The binder covers an exposed strand of its target, a FAS1-like dehydratase domain-containing protein from a Gammaproteobacteria bacterium, along with the helix and loops beside that strand. The surface mixes hydrophobic side chains with several glutamates.

Target sequence: MAESWVTEDMQDIVGAVMRESISHPVSVSDIRKWAIAVYYPETPPRNFWDEAFAARTKYRGIVAPEEFNPFAWSTQQPSLTDPKVSQTAFSERELGVRPPDFKAILLTEIRERYGPTRIRPGDVIRSTVRISEYFEREGRMGHMLYTTLANEWHNQAGEWVRTTESVFVRY

Starting binder, a 64-residue minibinder: HEKTYRPSLLLRMNGDGDFEAESFELLSVAGESDDSPEARRRHKVIVLYMNQSMFPSVDFSQFF

Predicted starting complex, target first:
């Protein structure tokens, strides 16, 4: 008898916000350091670090690269109550729902959509995470549960900056 | 506009109940060299995102 891993409780939380995070205010130094790290050994485009140059662009000031992550180098620590377990792998627990039992998790896809609003020095980014989809199938590894996490970013003015969808397979 | 990345990051539970990174690969964009500056930047961006936004307790150092 085939048994679904997706319970009624799991379906009920699809679309509900299960995690929120607030970034530290983004600094010019954060943007500069990120750009240096990612572009090394090339010099990053000047509009990411040269204030006078950036002021003369269409952005009229420094903007972060589109791929910039204000949560990179997060000071958050793993949970002291569950330090051995990834919160991403057991996301249902954020809303009090029991996740399925599994032994492996595979990240297979990341889709990013960028809004017209760029991240600038002084911005504070709010992240909201939700499960957007479950999909099950049988495969070589046995029963496989696909889960899409949707992460939306808005700035302090409520403007949409980015949506990132990540597809995980648990088995 | 949008971008799609196709990582292959496998985490497996060990005997202590912890997840360990077993393998990681980022599939190439069609027509792009794996050694290009663009490919290296894409790899760094994704590794940083996974480490700090998804799996902060997992050690990714073996993939740098």
């Amino acid at each position: 008898m085939a048994e679904s891993w997706v319970t009624e409780d799991m379906q009920d939380i699809v679309g509900a916000v299960m995690r929120e995070s607030i970034s530290h205010p983004v600094s010019v130094s954060d943007i500069r350091k990120w750009a240096i790290a990612v572009y090394y050994p090339e010099t990053p485009p000047r509009n990411f670090w040269d204030e006078a140059f950036a002021a003369r662009t269409k952005y009229r000031g420094i903007v972060a690269p589109e791929e910039f992550n204000p949560f990179a180098w997060s000071t958050q620590q793993p949970s002291l109550t569950d330090p051995k377990v990834s919160q991403t792998a057991f996301s249902e627990r954020e809303l009090g729902v029991r996740p399925p039992d599994f032994k492996a998790i595979l990240l297979t896809e990341i889709r990013e959509r960028y809004g017209p609003t760029r991240i600038r020095p002084g911005d504070v980014i709010r992240s909201t995470v939700r499960i957007s989809e479950y999909f099950e199938r049988e495969g070589r590894m046995g029963h496989m549960l696909y889960t899409t996490l949707a992460n939306e970013w808005h700035n302090q003015a409520g403007e949409w900056v980015r949506t990132t969808e990540s597809v995980f397979v648990r088995y | 506009h949008e971008k799609t990345y196709r990582p292959s990051l496998l985490l497996r539970m060990n005997g202590d109940g912890d997840f360990e990174a077993e393998s990681f690969e980022l599939l190439s964009v069609a027509g792009e060299s794996d050694d290009s500056p663009e490919a290296r930047r894409r790899h760094k961006v994704i590794v940083l995102y996974m480490n700090q936004s998804m799996f902060p307790s997992v050690d990714f150092s073996q993939f740098f």

At the start, the binder's first strand makes backbone hydrogen bonds along the target from Lys103 to Tyr114, while its helix lies across the target's Trp34, Val38 and Trp73. All structures here are modelled, so every binding effect is a prediction rather than a measurement.

Each variant puts mutations into the template, meaning the best binder so far, and is compared with it.

## Positions 1, 9 and 52

Q: If the template acquires His1→Ile/Leu9→Lys/Gln52→Leu, which way would binding move?

A: Sharply downward, the prediction says. In the template, His1 hydrogen-bonds to the target's Glu66, Leu9 rests against its Leu107, and Gln52 hydrogen-bonds to its Trp73 backbone. The mutations remove two polar side chains and put a charge at a hydrophobic contact. The variant cannot be placed reliably on the target, so the damage cannot be traced.

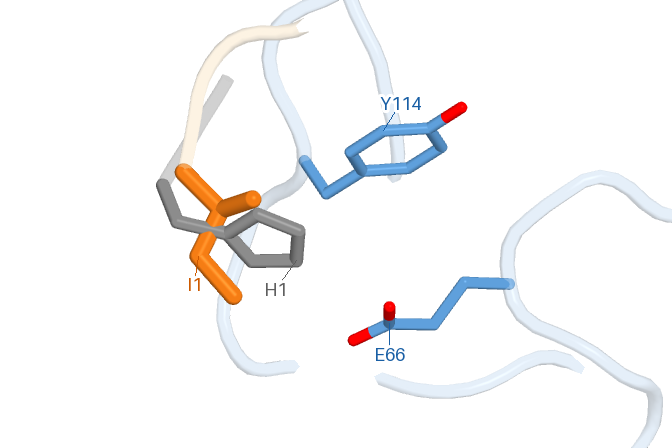
His1→Ile with the target's Glu66 and Tyr114, showing the old side chain in gray, the new one in orange and target residues in blue. Each close-up shows one of several predicted models, with close polar atoms joined by dashes; the text counts only contacts that most of the models share.

## Position 2

Q: What's the likely effect of Glu2→Leu?

A: Likely no real change. On the first strand, leucine keeps glutamate's contact with the target's Arg113 and also reaches Arg111, while the binder's Arg41 loses its salt bridge to the target's Glu42. A negative charge seems unnecessary at position 2.

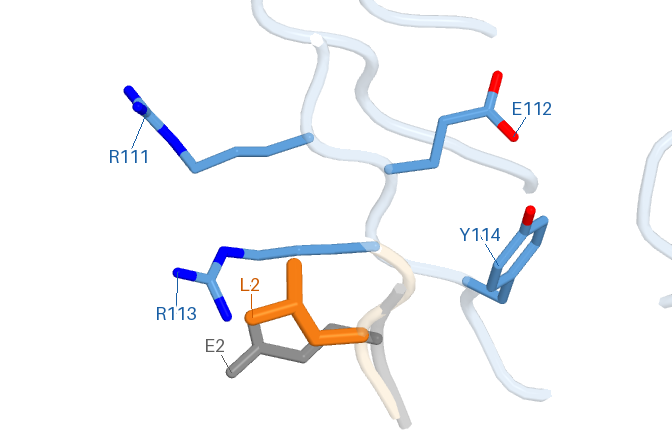
Glu2→Leu beside the target's Arg111 through Tyr114.

## Position 18

Q: Is Asp18→Glu predicted to improve on the template?

A: No, it's on par. Asp18, on the second strand, has no lasting contact with the target. The longer glutamate reaches the target's Lys84 but forms no salt bridge, which may be why it adds so little.

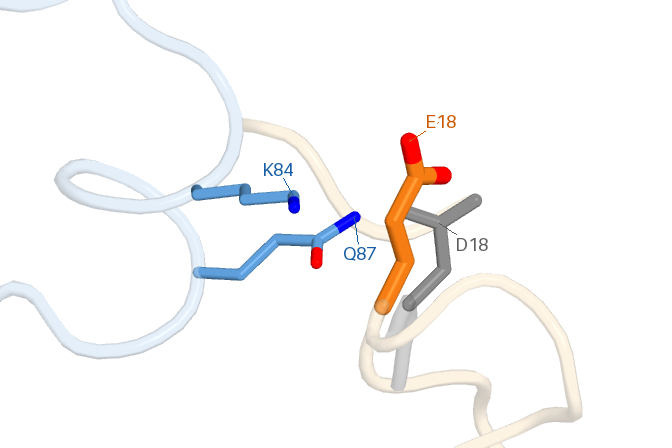
Asp18→Glu with the target's Lys84 and Gln87.

## Position 5

Q: What does Tyr5→Asn do to binding?

A: It enhances predicted binding, and this variant becomes the template. Asparagine keeps the backbone hydrogen bond to the target's Ile110 but gives up the ring's packing against Ile110 and Glu112. Farther off, the binder's Met50 gains the target's Phe168, and its Met54 trades Leu107 and Phe168 for Ala89 and Asn151. The contacts offer no clear reason for the gain, though they suggest the ring is dispensable.

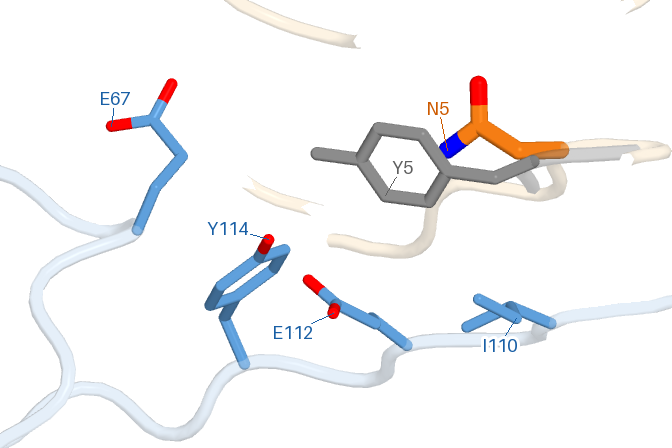
Tyr5→Asn among the target's Glu67, Ile110, Glu112 and Tyr114.

## Positions 4, 40 and 55

Q: What outcome is expected for Thr4→Ile/Arg40→Met/Phe55→Lys?

A: Binding is likely much impaired. Ile4 adds the target's Arg111 to an existing Glu109 contact, but Met40 loses arginine's salt bridge to the target's Glu42. In the loop after the helix, Phe55 nestles among the target's Thr88, Ala89, Ile105 and Phe168, whereas lysine touches only Gln87. Vacating that largely hydrophobic patch is a plausible cause, though it is not tested alone.

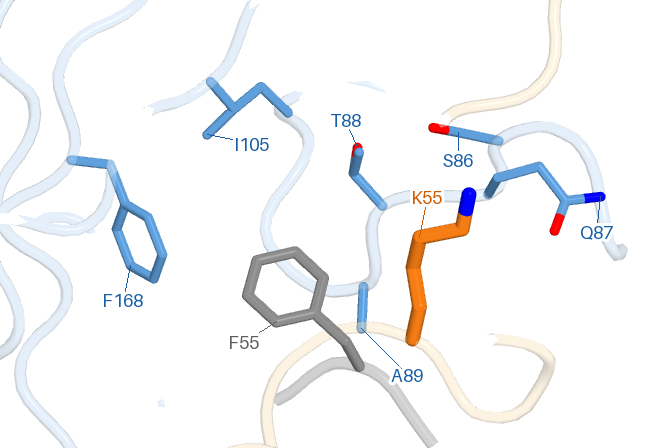
Phe55→Lys with the target's Gln87, Thr88, Ala89, Ile105 and Phe168.

## Positions 46 and 58

Q: What happens to affinity with Ile46→Leu/Val58→Tyr?

A: Predicted affinity falls steeply. Helix residue 46 meets the target's Ile110 either way, and loop residue 58 goes from grazing the target's Gln87 to grazing Pro83. Elsewhere, the binder's Phe19 loses the target's Thr88, and Met54 replaces Met50 against the target's Phe168. These modest changes do not explain so large a drop.

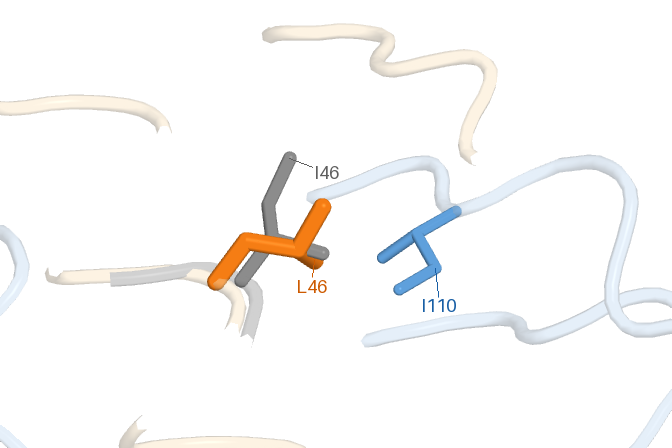
Ile46→Leu against the target's Ile110.

## Positions 7 and 41

Q: Suppose the template takes on Pro7→Val/Arg41→Gln. Where would binding go?

A: Upward, most likely, and both mutations carry forward. Proline has no backbone NH to donate, which makes it awkward in a paired strand. Valine suits strands and adds a backbone hydrogen bond to the target's Thr108, keeping contact with Leu107 while letting go of Glu109 and Ile110.

Gln41 gives up arginine's contacts with the target's Val38, Tyr39 and Glu42. The binder shifts on the target, and its Arg42 now meets Val38. Better strand pairing is an appealing explanation, but the two mutations cannot be separated.

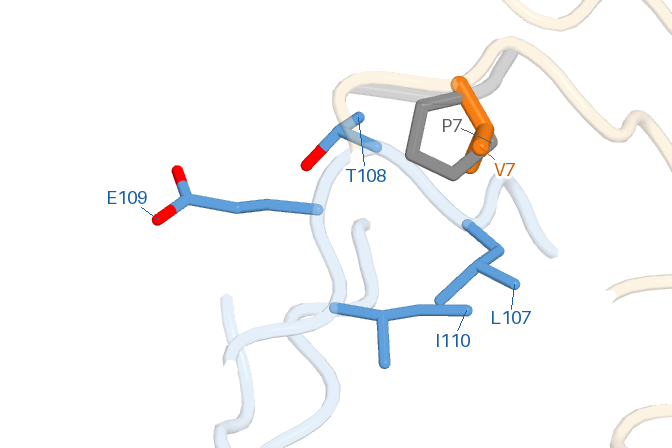
Pro7→Val along the target's Leu107, Thr108, Glu109 and Ile110.

## Positions 5, 50 and 52

Q: What effect is Asn5→Tyr/Met50→Lys/Gln52→Arg likely to have?

A: Likely a gain in binding, making this the new template. The returning Tyr5 lies against the target's Ile110. On the helix, Lys50 keeps methionine's contact with Ile110 and turns its contact with Glu112 into a salt bridge, despite the target's like-charged Arg162 nearby. Arg52 hydrogen-bonds to the target's Ala72 backbone, whereas Gln52 has no firm partner in the previous template. Any of these could contribute, so the gain does not show that tyrosine now beats asparagine.

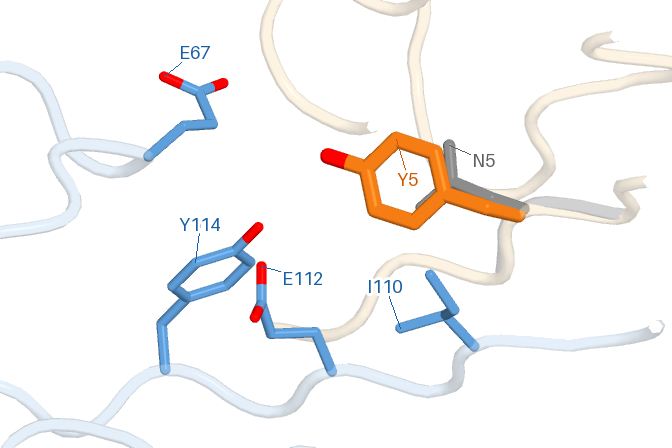
Asn5→Tyr among the target's Glu67, Ile110, Glu112 and Tyr114.

## Positions 8, 38 and 50

Q: Should Ser8→Met/Glu38→Pro/Lys50→Ala bind better than the template?

A: No, it's predicted to be a big step backward. Met8 makes fuller contact with the target's Leu106 than serine does. However, Pro38 loses touch with the target's Glu42, and Ala50 reaches neither Ile110 nor Glu112. The binder's Leu11 also comes off the target's Ile105. Both the shortened side chain at 50 and a proline that may disturb the helix are suspects.

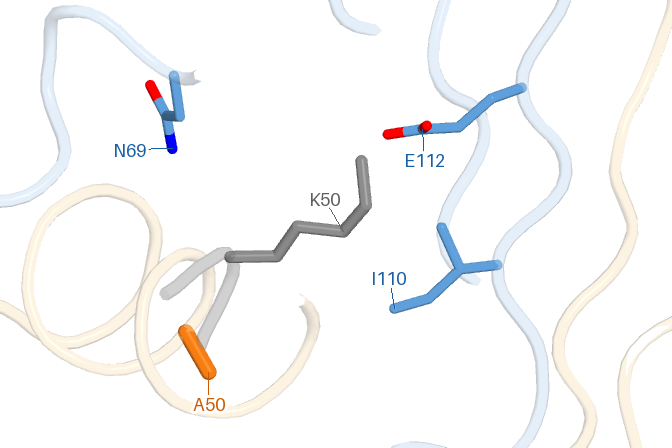
Lys50→Ala with the target's Asn69, Ile110 and Glu112.

## Positions 9, 43 and 45

Q: How does Leu9→Phe/His43→Ile/Val45→Tyr affect binding?

A: It impairs binding in the prediction. Phe9 keeps the backbone bond and packing with the target's Leu107, Tyr45 stays against its Val38, and Ile43 loses only a faint contact with its Glu67. The larger rings find no new partners, and the binder's Leu11 again leaves the target's Ile105, perhaps a sign of a less well seated strand.

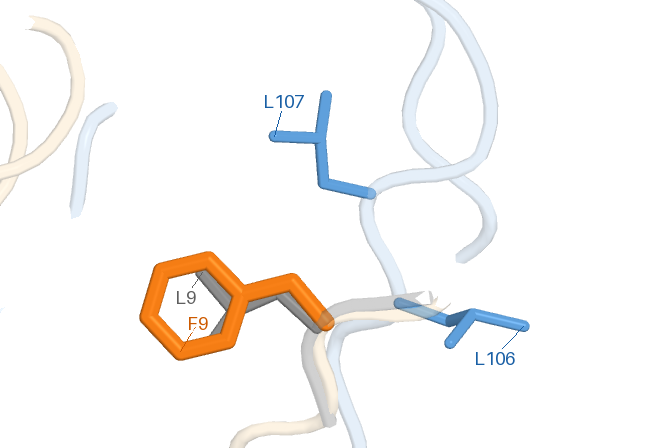
Leu9→Phe beside the target's Leu106 and Leu107.

## Positions 5, 9 and 55

Q: How is Tyr5→Phe/Leu9→Arg/Phe55→Leu expected to compare with the template?

A: Likely far weaker. Phe5 preserves the contacts with the target's Ile110, and Arg9 preserves those with Leu107, though it brings a charge to that hydrophobic neighbor. Leu55 holds on to the target's Phe168 but loses Thr88, Ala89 and Ile105, and the binder's Leu11 loses Ile105 too. The charge and the thinner packing could both be costly.

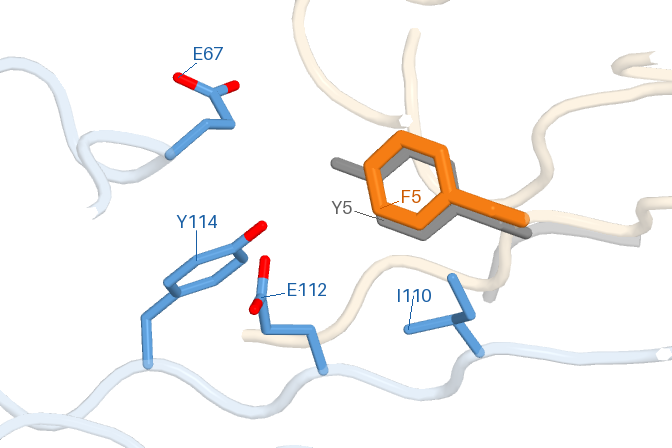
Tyr5→Phe among the target's Glu67, Ile110, Glu112 and Tyr114.

## Positions 9 and 57

Q: What becomes of affinity when Leu9→Val/Ser57→Thr is introduced?

A: Modelled affinity falls. Val9 still pairs with and touches the target's Leu107, while loop residue 57 leaves the target's Gln87 and merely brushes Pro78. The binder's Leu11 and Phe19 lose the target's Ile105 and Lys103, respectively, suggesting that this end of the interface loosens.

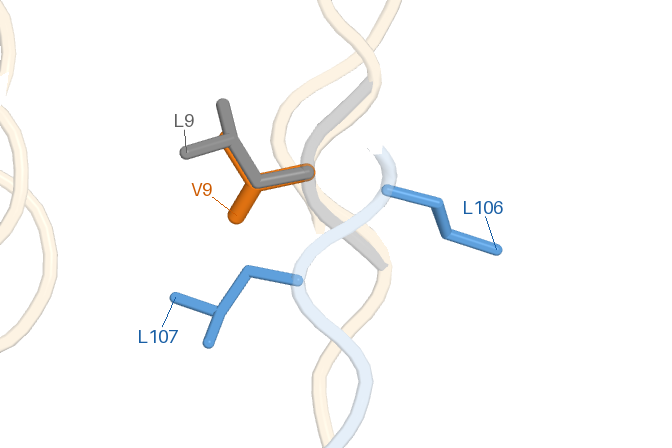
Leu9→Val beside the target's Leu106 and Leu107.

## Positions 7, 12 and 42

Q: With Val7→Asn/Arg12→Leu/Arg42→Ala in the template, which direction would binding take?

A: Far downward, most likely. In the template, Val7 sits against the target's Leu107 and Thr108, and Arg12 only skims its Lys103, Ala104 and Tyr171. Arg42 lies over the target's Val38 and Tyr39 and forms a salt bridge with Glu42. No dependable complex emerges for the variant, but asparagine's weaker preference for strands and alanine's short reach are reasonable suspects.

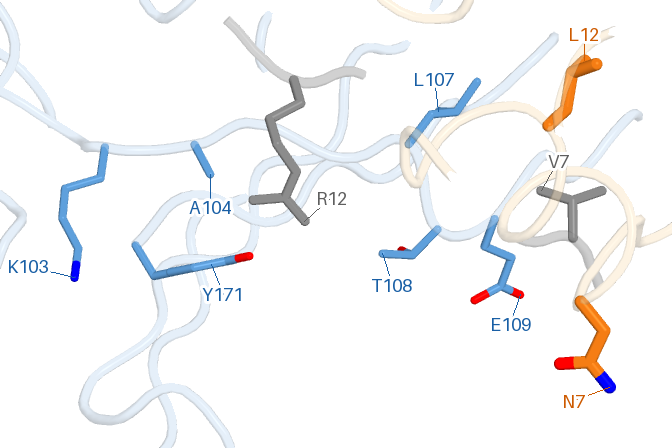
Val7→Asn/Arg12→Leu with the target's Lys103, Ala104, Leu107, Thr108 and Tyr171.

## Positions 9, 50 and 52

Q: What's the likely result of Leu9→Ala/Lys50→Phe/Arg52→Val?

A: Likely little difference. Even alanine at position 9 keeps both interactions with the target's Leu107. Phe50 gives up the salt bridge to the target's Glu112 but spreads across Leu107, Ile110, Thr164 and Ser166, while Val52 loses the hydrogen bond to its Ala72. Broader packing may make up for the missing polar bonds.

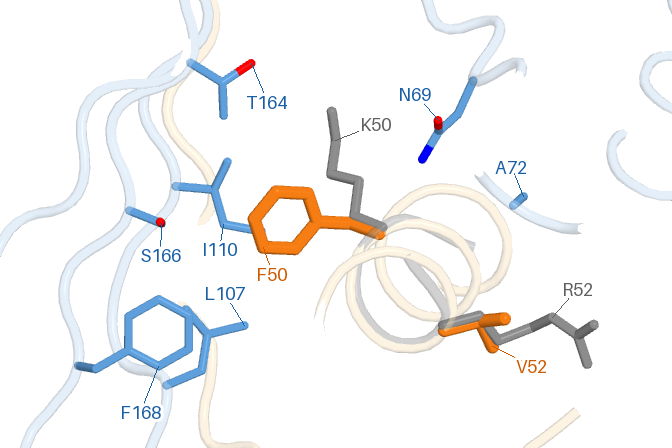
Lys50→Phe/Arg52→Val with the target's Ala72, Leu107, Ile110, Thr164 and Ser166.

## Positions 13 and 41

Q: Is Met13→Lys/Gln41→Arg a predicted improvement?

A: No, it comes out level. Lys13 keeps the backbone bond to the target's Lys103 but loses methionine's packing there, as does the binder's Phe19. Arg41 restores a salt bridge to the target's Glu42. The effects may cancel, or each may be small.

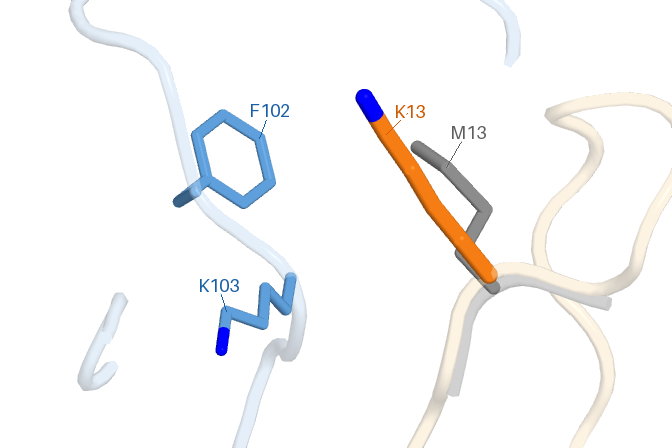
Met13→Lys beside the target's Phe102 and Lys103.

## Positions 38, 50 and 52

Q: What does Glu38→Ala/Lys50→Tyr/Arg52→Gln do to binding?

A: It leaves computed binding about unchanged. Ala38 hardly reaches the target's Glu42, and Gln52 drops the bond to its Ala72. Tyr50 exchanges the target's Ile110 and Glu112 for a hydrogen bond to Asn151 and contact with Thr164, while the binder's Val47 picks up Ile110. Position 50 appears to accept large side chains with different partners.

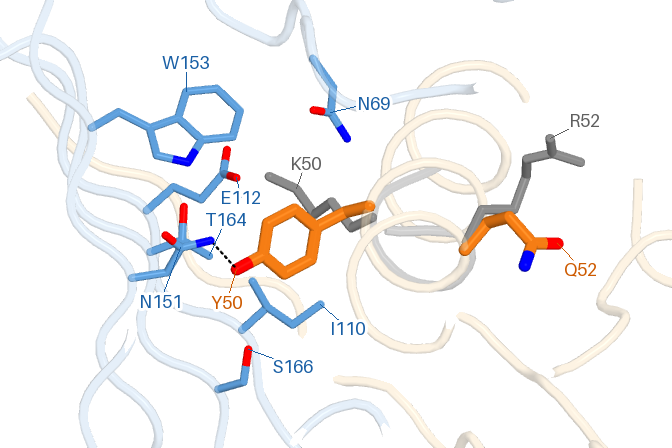
Lys50→Tyr/Arg52→Gln with the target's Ile110, Glu112, Asn151 and Thr164.

## Position 9

Q: What is the expected outcome of Leu9→Trp?

A: Likely a severe loss of binding. Tryptophan keeps both interactions with the target's Leu107, but the binder's helix suffers: Tyr49, Lys50 and Ser53 lose the target's Ala72, Ile110 and Asn69, respectively, although Val47 gains Ile110. Since this mutation comes alone, the cost belongs to position 9, where the bulky ring may nudge the helix out of place.

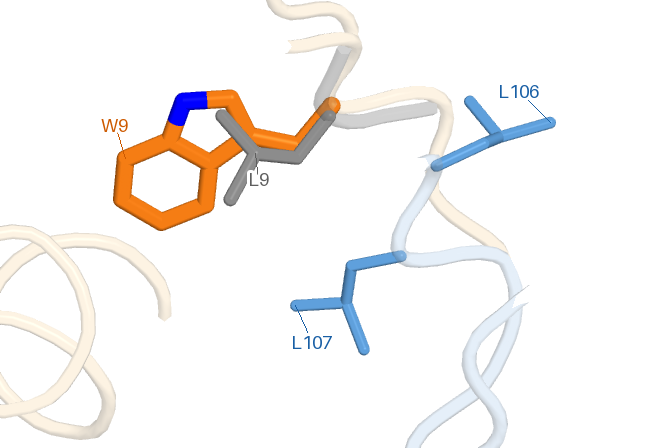
Leu9→Trp beside the target's Leu106 and Leu107.

## Positions 5 and 55

Q: What happens to affinity with Tyr5→Arg/Phe55→Met?

A: Predicted affinity holds steady. Arg5 keeps the backbone bond to the target's Ile110 and swaps ring packing for salt bridges to Glu67 and Glu112. Met55 retains the target's Thr88 and Ala89 but loses Ile105 and Phe168. The new charge pairs may offset the lost packing.

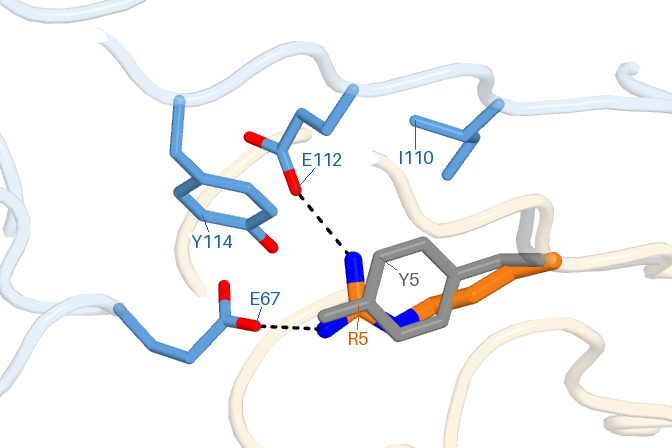
Tyr5→Arg among the target's Glu67, Ile110, Glu112 and Tyr114.

## The best design and what the target favors

The best design carries Pro7→Val/Arg41→Gln/Met50→Lys/Gln52→Arg, with position 5 back at its original tyrosine. It is predicted to bind far better than the starting binder, and its interface is modelled with confidence.

Final sequence: HEKTYRVSLLLRMNGDGDFEAESFELLSVAGESDDSPEARQRHKVIVLYKNRSMFPSVDFSQFF

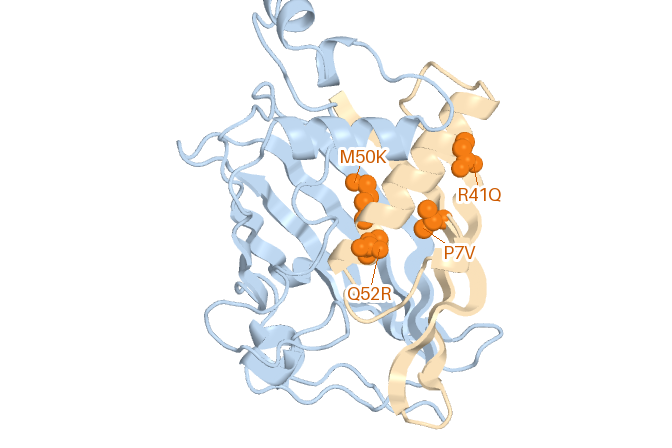
The whole final complex, with the target in pale blue, the binder in pale orange and side chains that differ from the start as orange spheres.

Above all, the predictions favor continuous strand pairing, with the binder's odd positions from 1 to 13 hydrogen-bonded to the target's backbone between Tyr114 and Lys103. Position 7 appears to want a strand-friendly residue such as valine, which can make the bond that proline cannot. Position 5 is permissive, with tyrosine, asparagine and arginine all appearing in competitive designs.

At position 9, leucine is the best-supported choice, and alanine is tolerated in one combination. Avoid tryptophan, and be wary of phenylalanine, valine, lysine and arginine, which appear only in weaker variants with other mutations. The binder's Leu11 also looks worth keeping against the target's Ile105, since several weaker variants lose that contact.

On the helix, the predictions favor a large side chain at position 50, either lysine reaching the target's Glu112 or an aromatic ring reaching its Thr164. The binder's Arg42 suits the target's Val38, Tyr39 and Glu42, while its Arg52 seems replaceable. Position 55 does best with phenylalanine or methionine, which both stay against the target's Thr88 and Ala89. Alanine at 42 or 50, proline at 38, and lysine or leucine at 55 all occur in much weaker combinations, so they are best avoided even though none is tested alone.